Biochemist: The target is the rRNA maturation RNase YbeY from Candidatus Giovannonibacteria.

Target sequence: MLSIVKISKAKIPRFPYHAMMEKVLGGKYDLEVIFATPAMIKKIYRKNTNVLSFNLSGAQGQIFLEPNLIKKEAPLYNRSFRDHLWALYVHGLLHLQGFTHSRGMEIMEKKLCRGI

Starting binder: SNISEEELIKKAKKLMRRARKKAEKAFKKNPNLSEEEAKKIVKEIGGEVIKELKSLNLSEDKKRIAFIQMTQAVRGFPRPFKKYMLIFFIDNF

Co-folded model of the target and the binder:
Amino acid sequence: MLSIVKISKAKIPRFPYHAMMEKVLGGKYDLEVIFATPAMIKKIYRKNTNVLSFNLSGAQGQIFLEPNLIKKEAPLYNRSFRDHLWALYVHGLLHLQGFTHSRGMEIMEKKLCRGI
Amino acid sequence: SNISEEELIKKAKKLMRRARKKAEKAFKKNPNLSEEEAKKIVKEIGGEVIKELKSLNLSEDKKRIAFIQMTQAVRGFPRPFKKYMLIFFIDNF
């Protein structure tokens, strides 16, 4: 199940969020995605950041995405806002799956982001 | 406050369970409640949670721990209240 909560006022790009969550985490996973403000992220992490993931119970998790920072950072990665947000969503999913920052994770991110 | 992190997490979970039950009761009585009715209920229910947690005089690190627990617990709330609970906690805690 996928639940989306939009705290941020930014326009959120349309993507197959649910289908990608099912592909990475499976159909029994319960994911909440929160499009957060900088204020919300700072209360959780002390600093603003583009993405945070919390695995709550092995089959339940949260992903926080901060769209304003994602938009600001996108040129640094030679990406549009749309593409950078999608890459960070996939990155958050892979962290919940159990990937760490590694070459294997980077390869999987590129594979999953291809064709979007 | 001298409350341990473990005791704080337990207290935050208990407060949010109580708030969720009140939200569920309100939703059951009026499944078609307006946005303004939802915000009013959130202010009352979320205010009780914040009042209890503020009475503990938490350090900034412990406020962060409590806030994380609160955002996780909002997952179980009826859909009309989720966004407004998060906004209310952001603005007031």
């Amino acid at each position: 199940m996928l639940s989306i909560v939009k705290i941020s006022k930014a326009k959120i790009p349309r993507f197959p969020y649910h289908a990608m969550m099912e592909k990475v985490l499976g159909g029994k996973y319960d994911l909440e995605v929160i499009f957060a403000t900088p204020a919300m992220i700072k209360k959780i992490y002390r600093k603003n950041t583009n993405v945070l993931s919390f695995n709550l119970s092995g089959a339940q998790g949260q992903i926080f995405l901060e769209p304003n920072l994602i938009k600001k950072e996108a040129p640094l990665y030679n990406r549009s806002f749309r593409d950078h947000l999608w890459a960070l969503y996939v990155h958050g999913l892979l962290h919940l799956q159990g990937f760490t920052h590694s070459r294997g994770m980077e390869i999987m991110e590129k594979k999953l982001c291809r064709g979007i | 406050s001298n409350i341990s992190e473990e005791e704080l997490i337990k207290k935050a979970k208990k407060l949010m369970r109580r708030a969720r039950k009140k939200a569920e009761k309100a939703f059951k009585k009026n499944p078609n409640l307006s946005e303004e009715e939802a915000k009013k209920i959130v202010k009352e229910i979320g205010g009780e949670v914040i009042k209890e947690l503020k009475s503990l005089n938490l350090s900034e690190d412990k406020k962060r721990i409590a806030f994380i627990q609160m955002t996780q617990a909002v997952r179980g709330f009826p859909r009309p209240f989720k966004k407004y609970m998060l906004i209310f906690f952001i603005d007031n805690f």

Structural biologist: All the structures and binding effects we discuss are computed predictions, not measurements.

Biochemist: What does Arg64→Asn, in the binder's helix 3, do?

Structural biologist: Predicted affinity is far lower. Arg64 lies against the target's Lys43, Ile44 and Arg46, despite sharing Arg46's positive charge. With asparagine, the binder has no reliable placement, perhaps because the short side chain cannot cover that surface. The starting design remains our template.

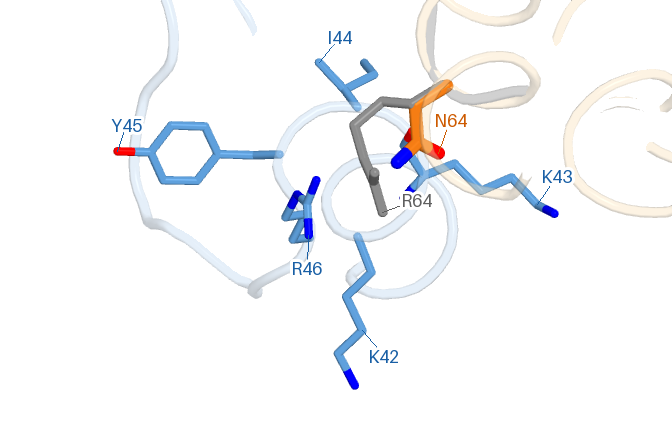
Arg64→Asn overlaid on the template's pose, with the old side chain gray, the new one orange, and target Lys43, Ile44 and Arg46 blue. Throughout, dashed lines are the polar contacts of just the one model drawn; a bond that most other predictions lack is treated as absent in the text.

Biochemist: How about Arg64→Met?

Structural biologist: Again, predicted affinity is much lower. Methionine is long and uncharged, but no dependable pose emerges to compare with arginine's. Length alone seems insufficient beside the target's Ile44 and Arg46, so a polar tip may matter.

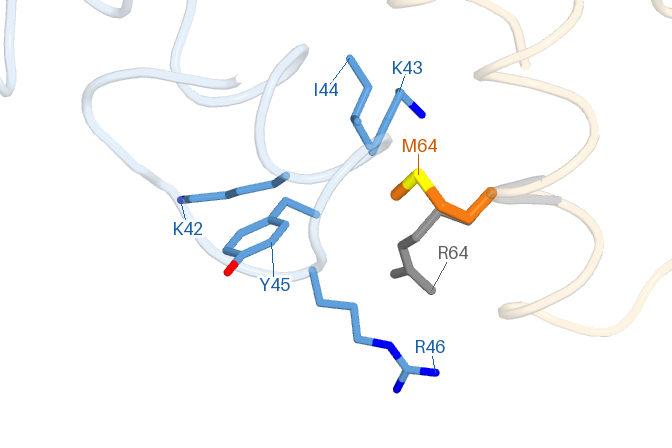
Arg64→Met overlaid on the template's pose, near target Lys43, Ile44 and Arg46.

Biochemist: And Arg64→Lys?

Structural biologist: Predicted affinity is lower, though the drop is less severe. Lysine keeps the charge but lacks arginine's flat, hydrogen-bonding guanidinium group, and its pose is uncertain. Positive charge apparently cannot stand in for the whole side chain.

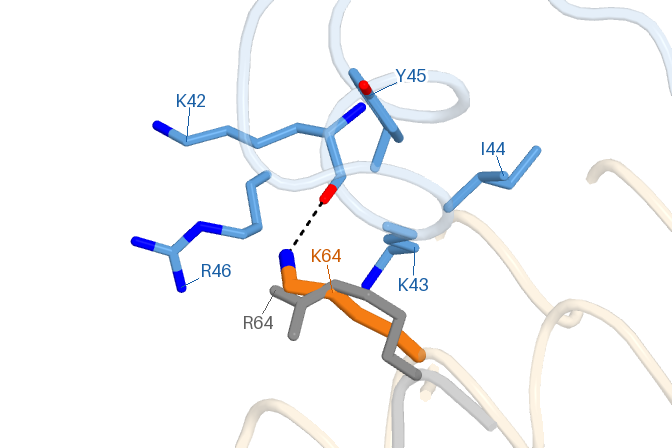
Arg64→Lys beside target Lys43, Ile44 and Arg46.

Biochemist: What happens with Leu86→Tyr, in helix 4?

Structural biologist: This mutant has higher predicted affinity and becomes the template. Leucine touches the target's Ile7 and Met40. Tyrosine keeps both, reaches Val5, Glu32 and Ile34, and hydrogen-bonds to Glu32. A ring tipped with a hydroxyl plausibly suits this hydrophobic patch with its acidic edge. The gain comes even though binder Arg64 loses contact with target Lys43, and binder Phe67 with target Met40.

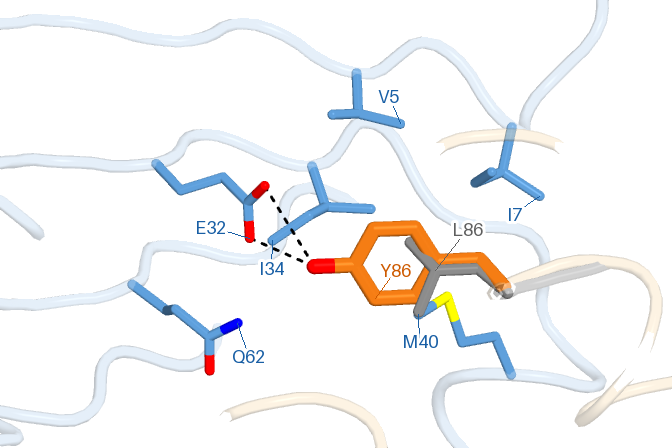
Leu86→Tyr among target Val5, Ile7, Glu32, Ile34 and Met40.

Biochemist: What about Ile68→Ala + Arg75→Lys + Tyr86→Leu?

Structural biologist: Predicted affinity falls sharply. In the template's helix 3, Ile68 touches target Ile44, while Arg75 forms a salt bridge with target Asp30 and hydrogen-bonds to its backbone. The mutant shortens both side chains, gives up the tyrosine and cannot be placed with confidence. No single swap can be blamed.

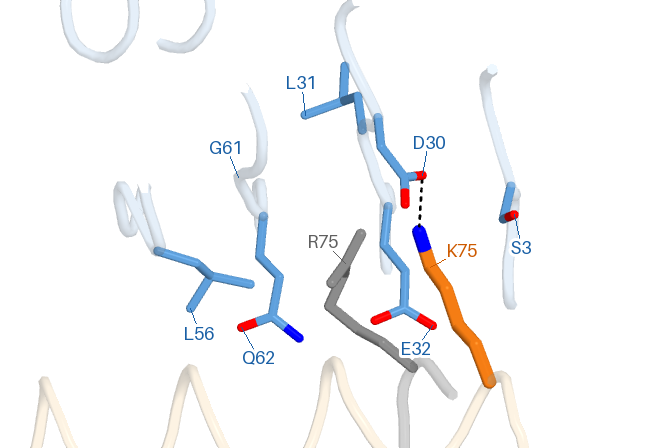
Arg75→Lys near target Asp30, Glu32, Leu56 and Gln62.

Biochemist: How does Arg64→Gln fare?

Structural biologist: Predicted affinity is about the same, so the template keeps arginine. Glutamine preserves the packing against target Ile44 and Arg46, removes the like-charge pairing, and hydrogen-bonds to Arg46 and the Ile44 backbone. Those contacts look favorable but bring no clear gain.

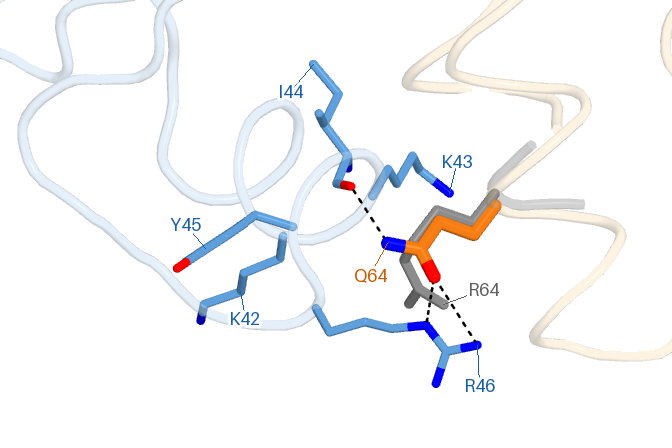
Arg64→Gln beside target Lys43, Ile44 and Arg46.

Biochemist: And Lys82→Met + Lys83→Arg + Tyr86→Ala, all in helix 4?

Structural biologist: Together they give far lower predicted affinity. Lys82 normally forms a salt bridge with target Glu32 and a hydrogen bond with Ser3, while binder Lys83 only grazes the target. The mutant has no trustworthy pose. Methionine cannot make that bridge and alanine cannot fill the tyrosine's space, so either loss could contribute.

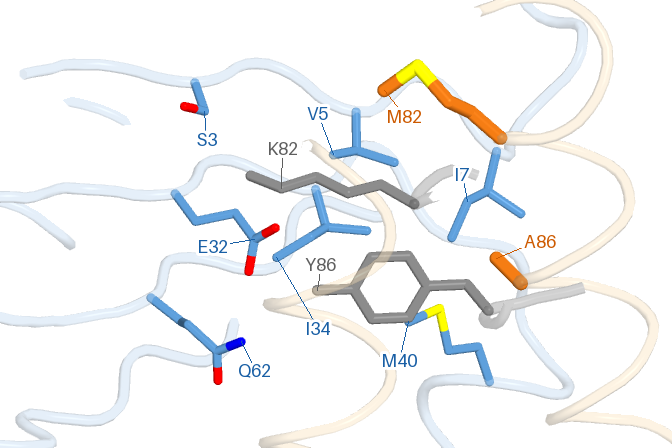
Tyr86→Ala and Lys82→Met near target Ser3, Val5, Ile7 and Glu32.

Biochemist: What comes of Arg75→Asn + Lys82→Glu + Tyr86→Arg?

Structural biologist: A large drop in predicted affinity. The swaps remove the positive partners of target Asp30 and Glu32, introduce an acid where Glu32 would face it, and put a charge where the ring meets hydrophobic residues. Any of these might hurt, but the pose is too uncertain to tell.

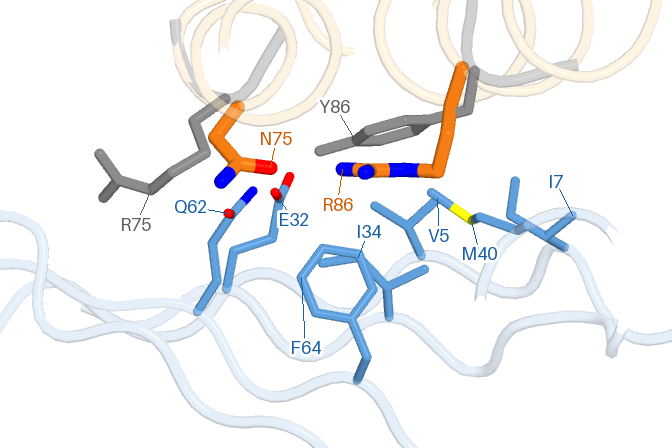
Tyr86→Arg and Arg75→Asn overlaid on the template's pose, near target Ile7, Glu32, Met40 and Gln62.

Biochemist: What about Tyr86→Val + Ile87→Val + Phe93→Ser?

Structural biologist: Predicted affinity is much lower. Ile87 in helix 4 rests on target Ile7, and Phe93 at the binder's end merely brushes target Lys43. All three side chains shrink, and no convincing complex is predicted. Lost hydrophobic coverage is a reasonable guess.

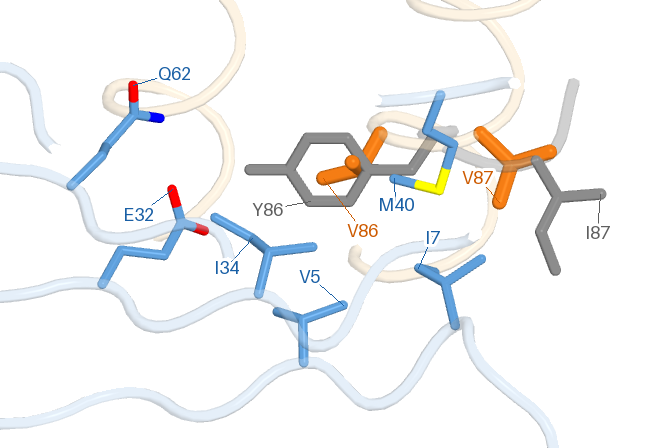
Tyr86→Val and Ile87→Val near target Val5, Ile7, Ile34 and Met40.

Biochemist: And Thr71→Val + Ile87→Leu + Ile90→Leu?

Structural biologist: Predicted affinity is higher, and all three swaps enter the template. In helix 3, Val71 keeps threonine's backbone hydrogen bond to target Gln62 and adds packing against Ile44 and Phe64. In helix 4, Leu87 still touches target Ile7. Leu90 extends from target Met40 to Ala39 and Lys43, making a backbone hydrogen bond to the latter. Binder Gln72 also gains target Phe54. Better nonpolar fit probably helps, though the credit belongs to the set.

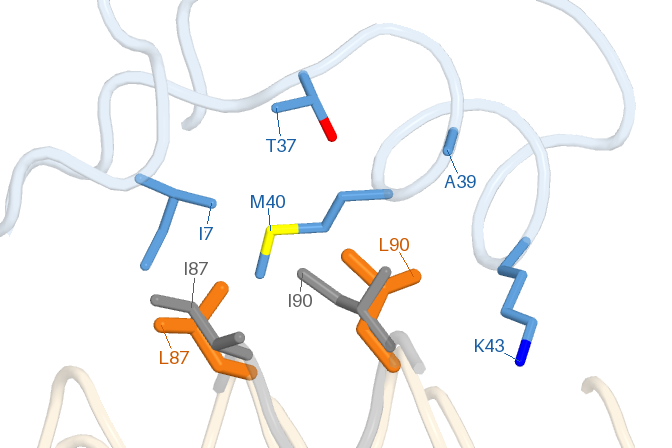
Ile90→Leu and Ile87→Leu near target Ile7, Ala39, Met40 and Lys43.

Biochemist: What does Arg64→Asp do?

Structural biologist: It lowers predicted affinity. Aspartate gains a salt bridge with target Arg46, but loses both the packing against Ile44 and the hydrogen bond that arginine now makes to its backbone. Binder Lys82 also loses its bond to target Ser3, and binder Leu90 its packing against target Lys43. Reaching Ile44 may matter more than complementing the charge.

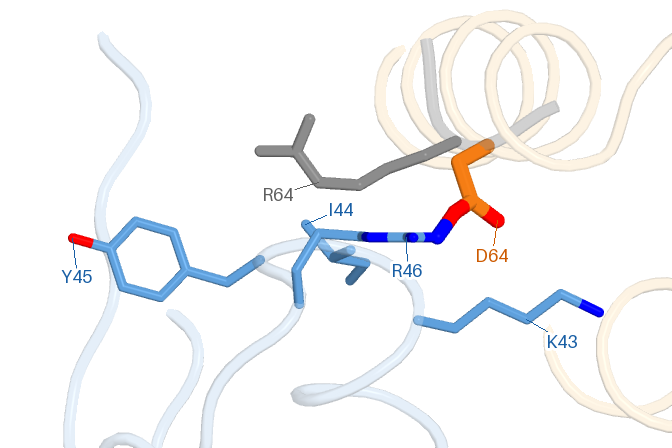
Arg64→Asp beside target Lys43, Ile44 and Arg46.

Biochemist: How about Phe67→Gln + Tyr86→Leu + Leu90→Tyr?

Structural biologist: Predicted affinity ends up far lower. In the template, helix 3's Phe67 lies against target Lys43 and Ile44, and binder Tyr86 now hydrogen-bonds to target Gln62 as well as Glu32. Removing both rings while enlarging residue 90 could spoil the fit, but there is no reliable pose to confirm that.

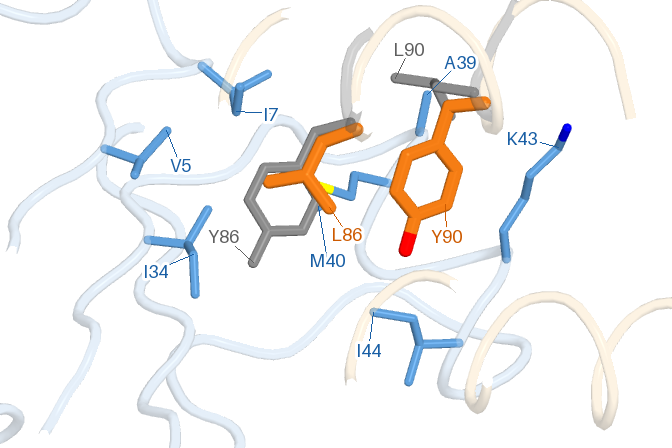
Tyr86→Leu and Leu90→Tyr overlaid on the template's pose, near target Ile7, Met40 and Lys43.

Biochemist: And Ile68→Tyr + Tyr86→Phe + Phe93→Trp?

Structural biologist: This mutant's predicted affinity is also much lower, and its placement is unresolved. Phenylalanine lacks the hydroxyl that bonds to target Glu32 and Gln62, while a tyrosine at 68 might crowd target Ile44. With three swaps together, the hydroxyl's contribution is not isolated.

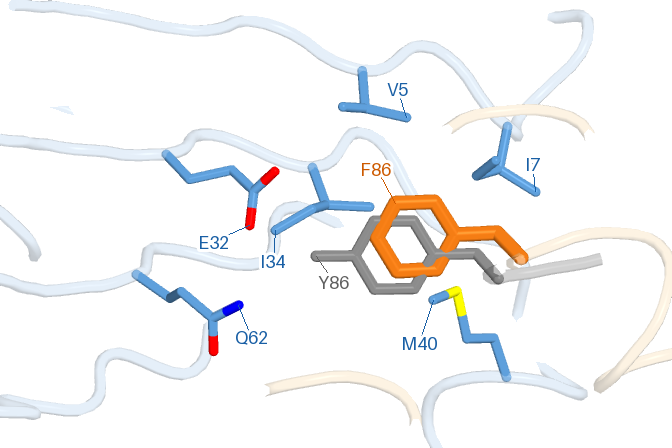
Tyr86→Phe among target Val5, Ile7, Glu32 and Gln62.

Biochemist: What happens with Gln72→Ile + Lys82→Arg + Leu90→Val?

Structural biologist: Predicted affinity drops steeply. Ile72 in helix 3 keeps target Leu56 but loses Phe54. Arg82 retains the salt bridge to target Glu32 but loses Ser3 and Val5. Val90 stops packing against target Lys43, though the backbone hydrogen bond survives. Binder Val71 and Arg75 also change partners. Several small losses may add up despite the conserved charge.

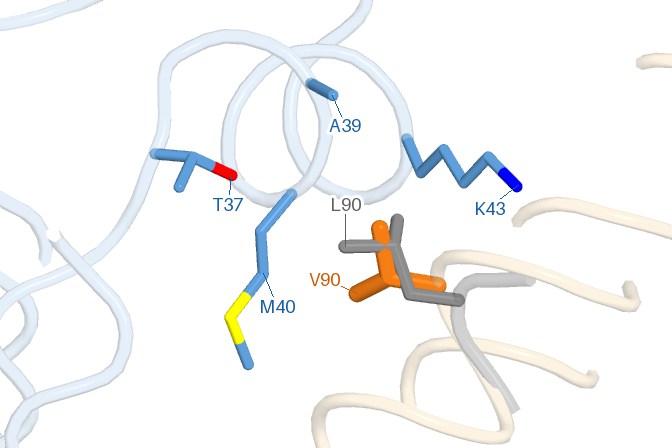
Leu90→Val near target Thr37, Ala39, Met40 and Lys43.

Biochemist: What does Arg64→Gln do on this template?

Structural biologist: Predicted affinity is essentially unchanged, and arginine stays. Both residues lie against target Ile44 and Arg46 and hydrogen-bond to the Ile44 backbone, which may explain the tie. Glutamine's extra bond to Arg46 brings no evident benefit.

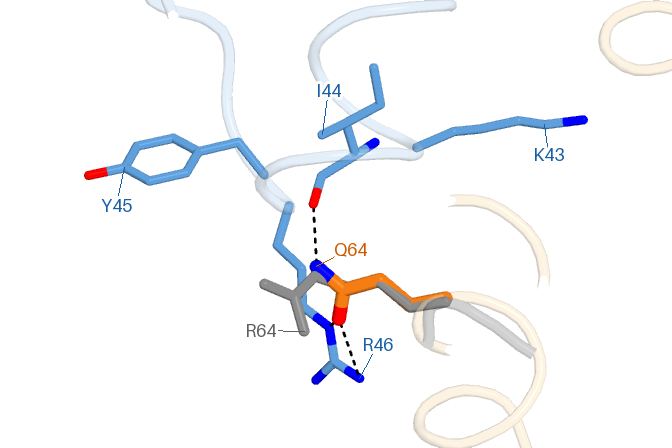
Arg64→Gln alongside target Ile44, Tyr45 and Arg46.

Biochemist: And Arg64→Lys + Lys82→Glu + Phe89→His?

Structural biologist: Predicted affinity is far lower, with no well-defined pose. Lysine at 64 is already unfavorable alone in the starting design, and Glu82 would replace a salt bridge to target Glu32 with likely repulsion. Phe89 in helix 4 only skims target Lys43, so contacts say little about that swap.

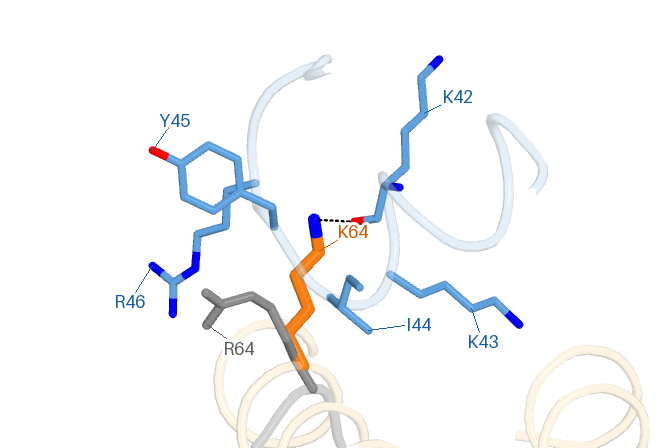
Arg64→Lys alongside target Lys43, Ile44 and Arg46.

Biochemist: How does Phe67→Tyr + Ile68→Met + Arg75→Trp fare?

Structural biologist: Predicted affinity holds roughly level, so the template stands. Tyr67 keeps the contacts with target Lys43 and Ile44, and Met68 reaches target Phe54 as well as Ile44. Trp75 gives up the salt bridge to target Asp30, but bonds to its backbone and lies against Asp30, Leu56, Gln60 and Gln62. Gains may offset losses, and the bridge appears dispensable in this combination.

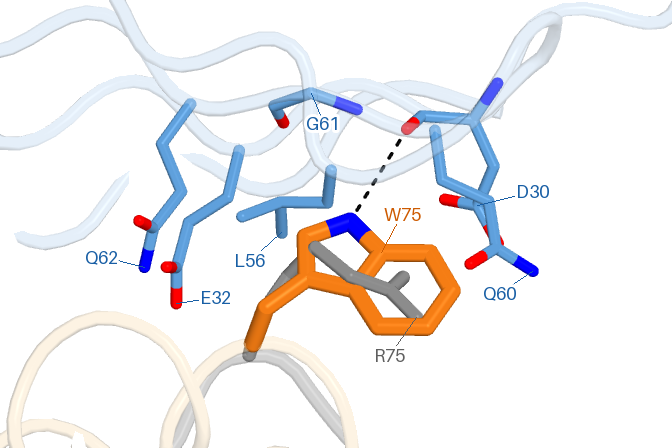
Arg75→Trp near target Asp30, Leu56, Gln60 and Gln62.

Biochemist: What about Glu5→Asp + Asn57→Gly + Arg75→Ala?

Structural biologist: Predicted affinity is higher, making this the new template. Binder positions 5, in helix 1, and 57, in a loop, have no persistent target contact before or after. Ala75 touches only target Gln62, giving up Asp30, Glu32 and Gln60. Binder Lys83 gains target Val5, but binder Lys82 and Leu90 lose contacts. The contacts do not explain the improvement, and no one swap can be credited.

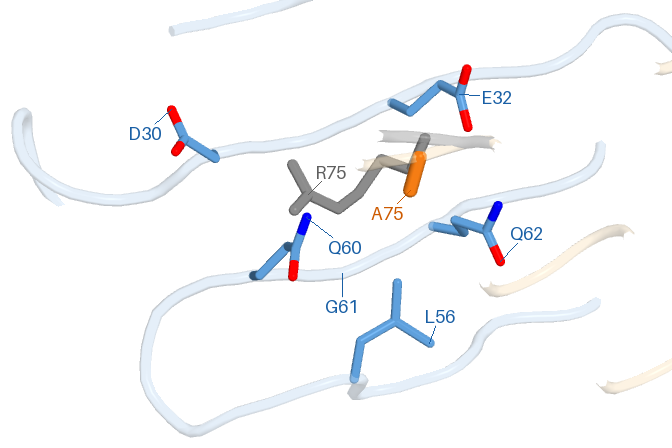
Arg75→Ala near target Asp30, Glu32, Gln60 and Gln62.

Biochemist: And Arg64→Gln in that background?

Structural biologist: Once more, predicted affinity is about the same, and arginine is retained. Glutamine reproduces its packing and its hydrogen bond to the target's Ile44 backbone, and adds a bond to Arg46. Both seem to offer suitable reach and a suitable polar tip.

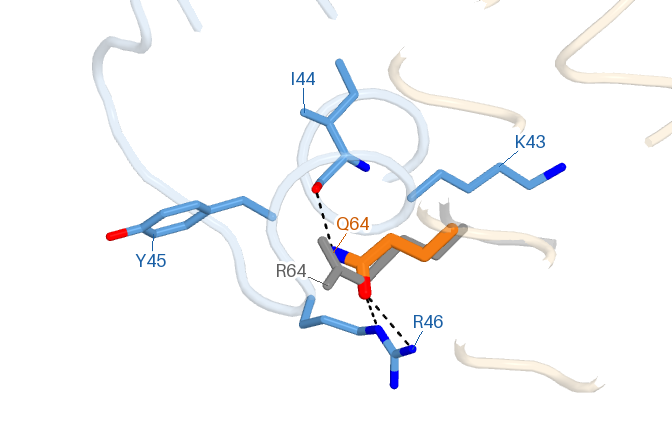
Arg64→Gln next to target Lys43, Ile44 and Arg46.

Biochemist: Which design comes out best overall?

Structural biologist: The one carrying Glu5→Asp + Asn57→Gly + Thr71→Val + Arg75→Ala + Leu86→Tyr + Ile87→Leu + Ile90→Leu. Its predicted affinity is far higher than the starting binder's, and its interface is modelled with confidence.

Final binder: SNISDEELIKKAKKLMRRARKKAEKAFKKNPNLSEEEAKKIVKEIGGEVIKELKSLGLSEDKKRIAFIQMVQAVAGFPRPFKKYMYLFFLDNF

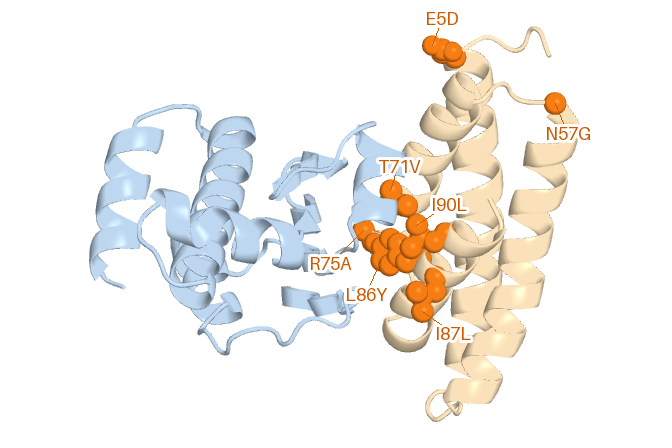
The final complex, with the target pale blue, the binder pale orange and side chains that differ from the start as orange spheres.

Biochemist: So what does this target want from a binder?

Structural biologist: The predictions favor two helices presenting hydrophobic side chains edged with polar ones. On helix 4, Tyr86 has the clearest support, covering target Val5, Ile7, Ile34 and Met40 while hydrogen-bonding to Glu32 and Gln62. Binder Lys82 pairs with target Glu32, and leucines at 87 and 90 meet target Ile7 and Met40, though those preferences rest on combined swaps.

On helix 3, an aromatic residue at 67 and nonpolar ones at 68 and 71 surround target Ile44. Binder Asp61 pairs with target Arg46, and binder Gln72 lies against target Phe54 and Leu56. Position 64 favors arginine or glutamine, while 75 can do without its positive charge.

The predictions argue against asparagine, methionine, lysine or aspartate at 64. They also disfavor the combinations that replace Lys82 or remove Tyr86, all of which have far lower predicted affinity.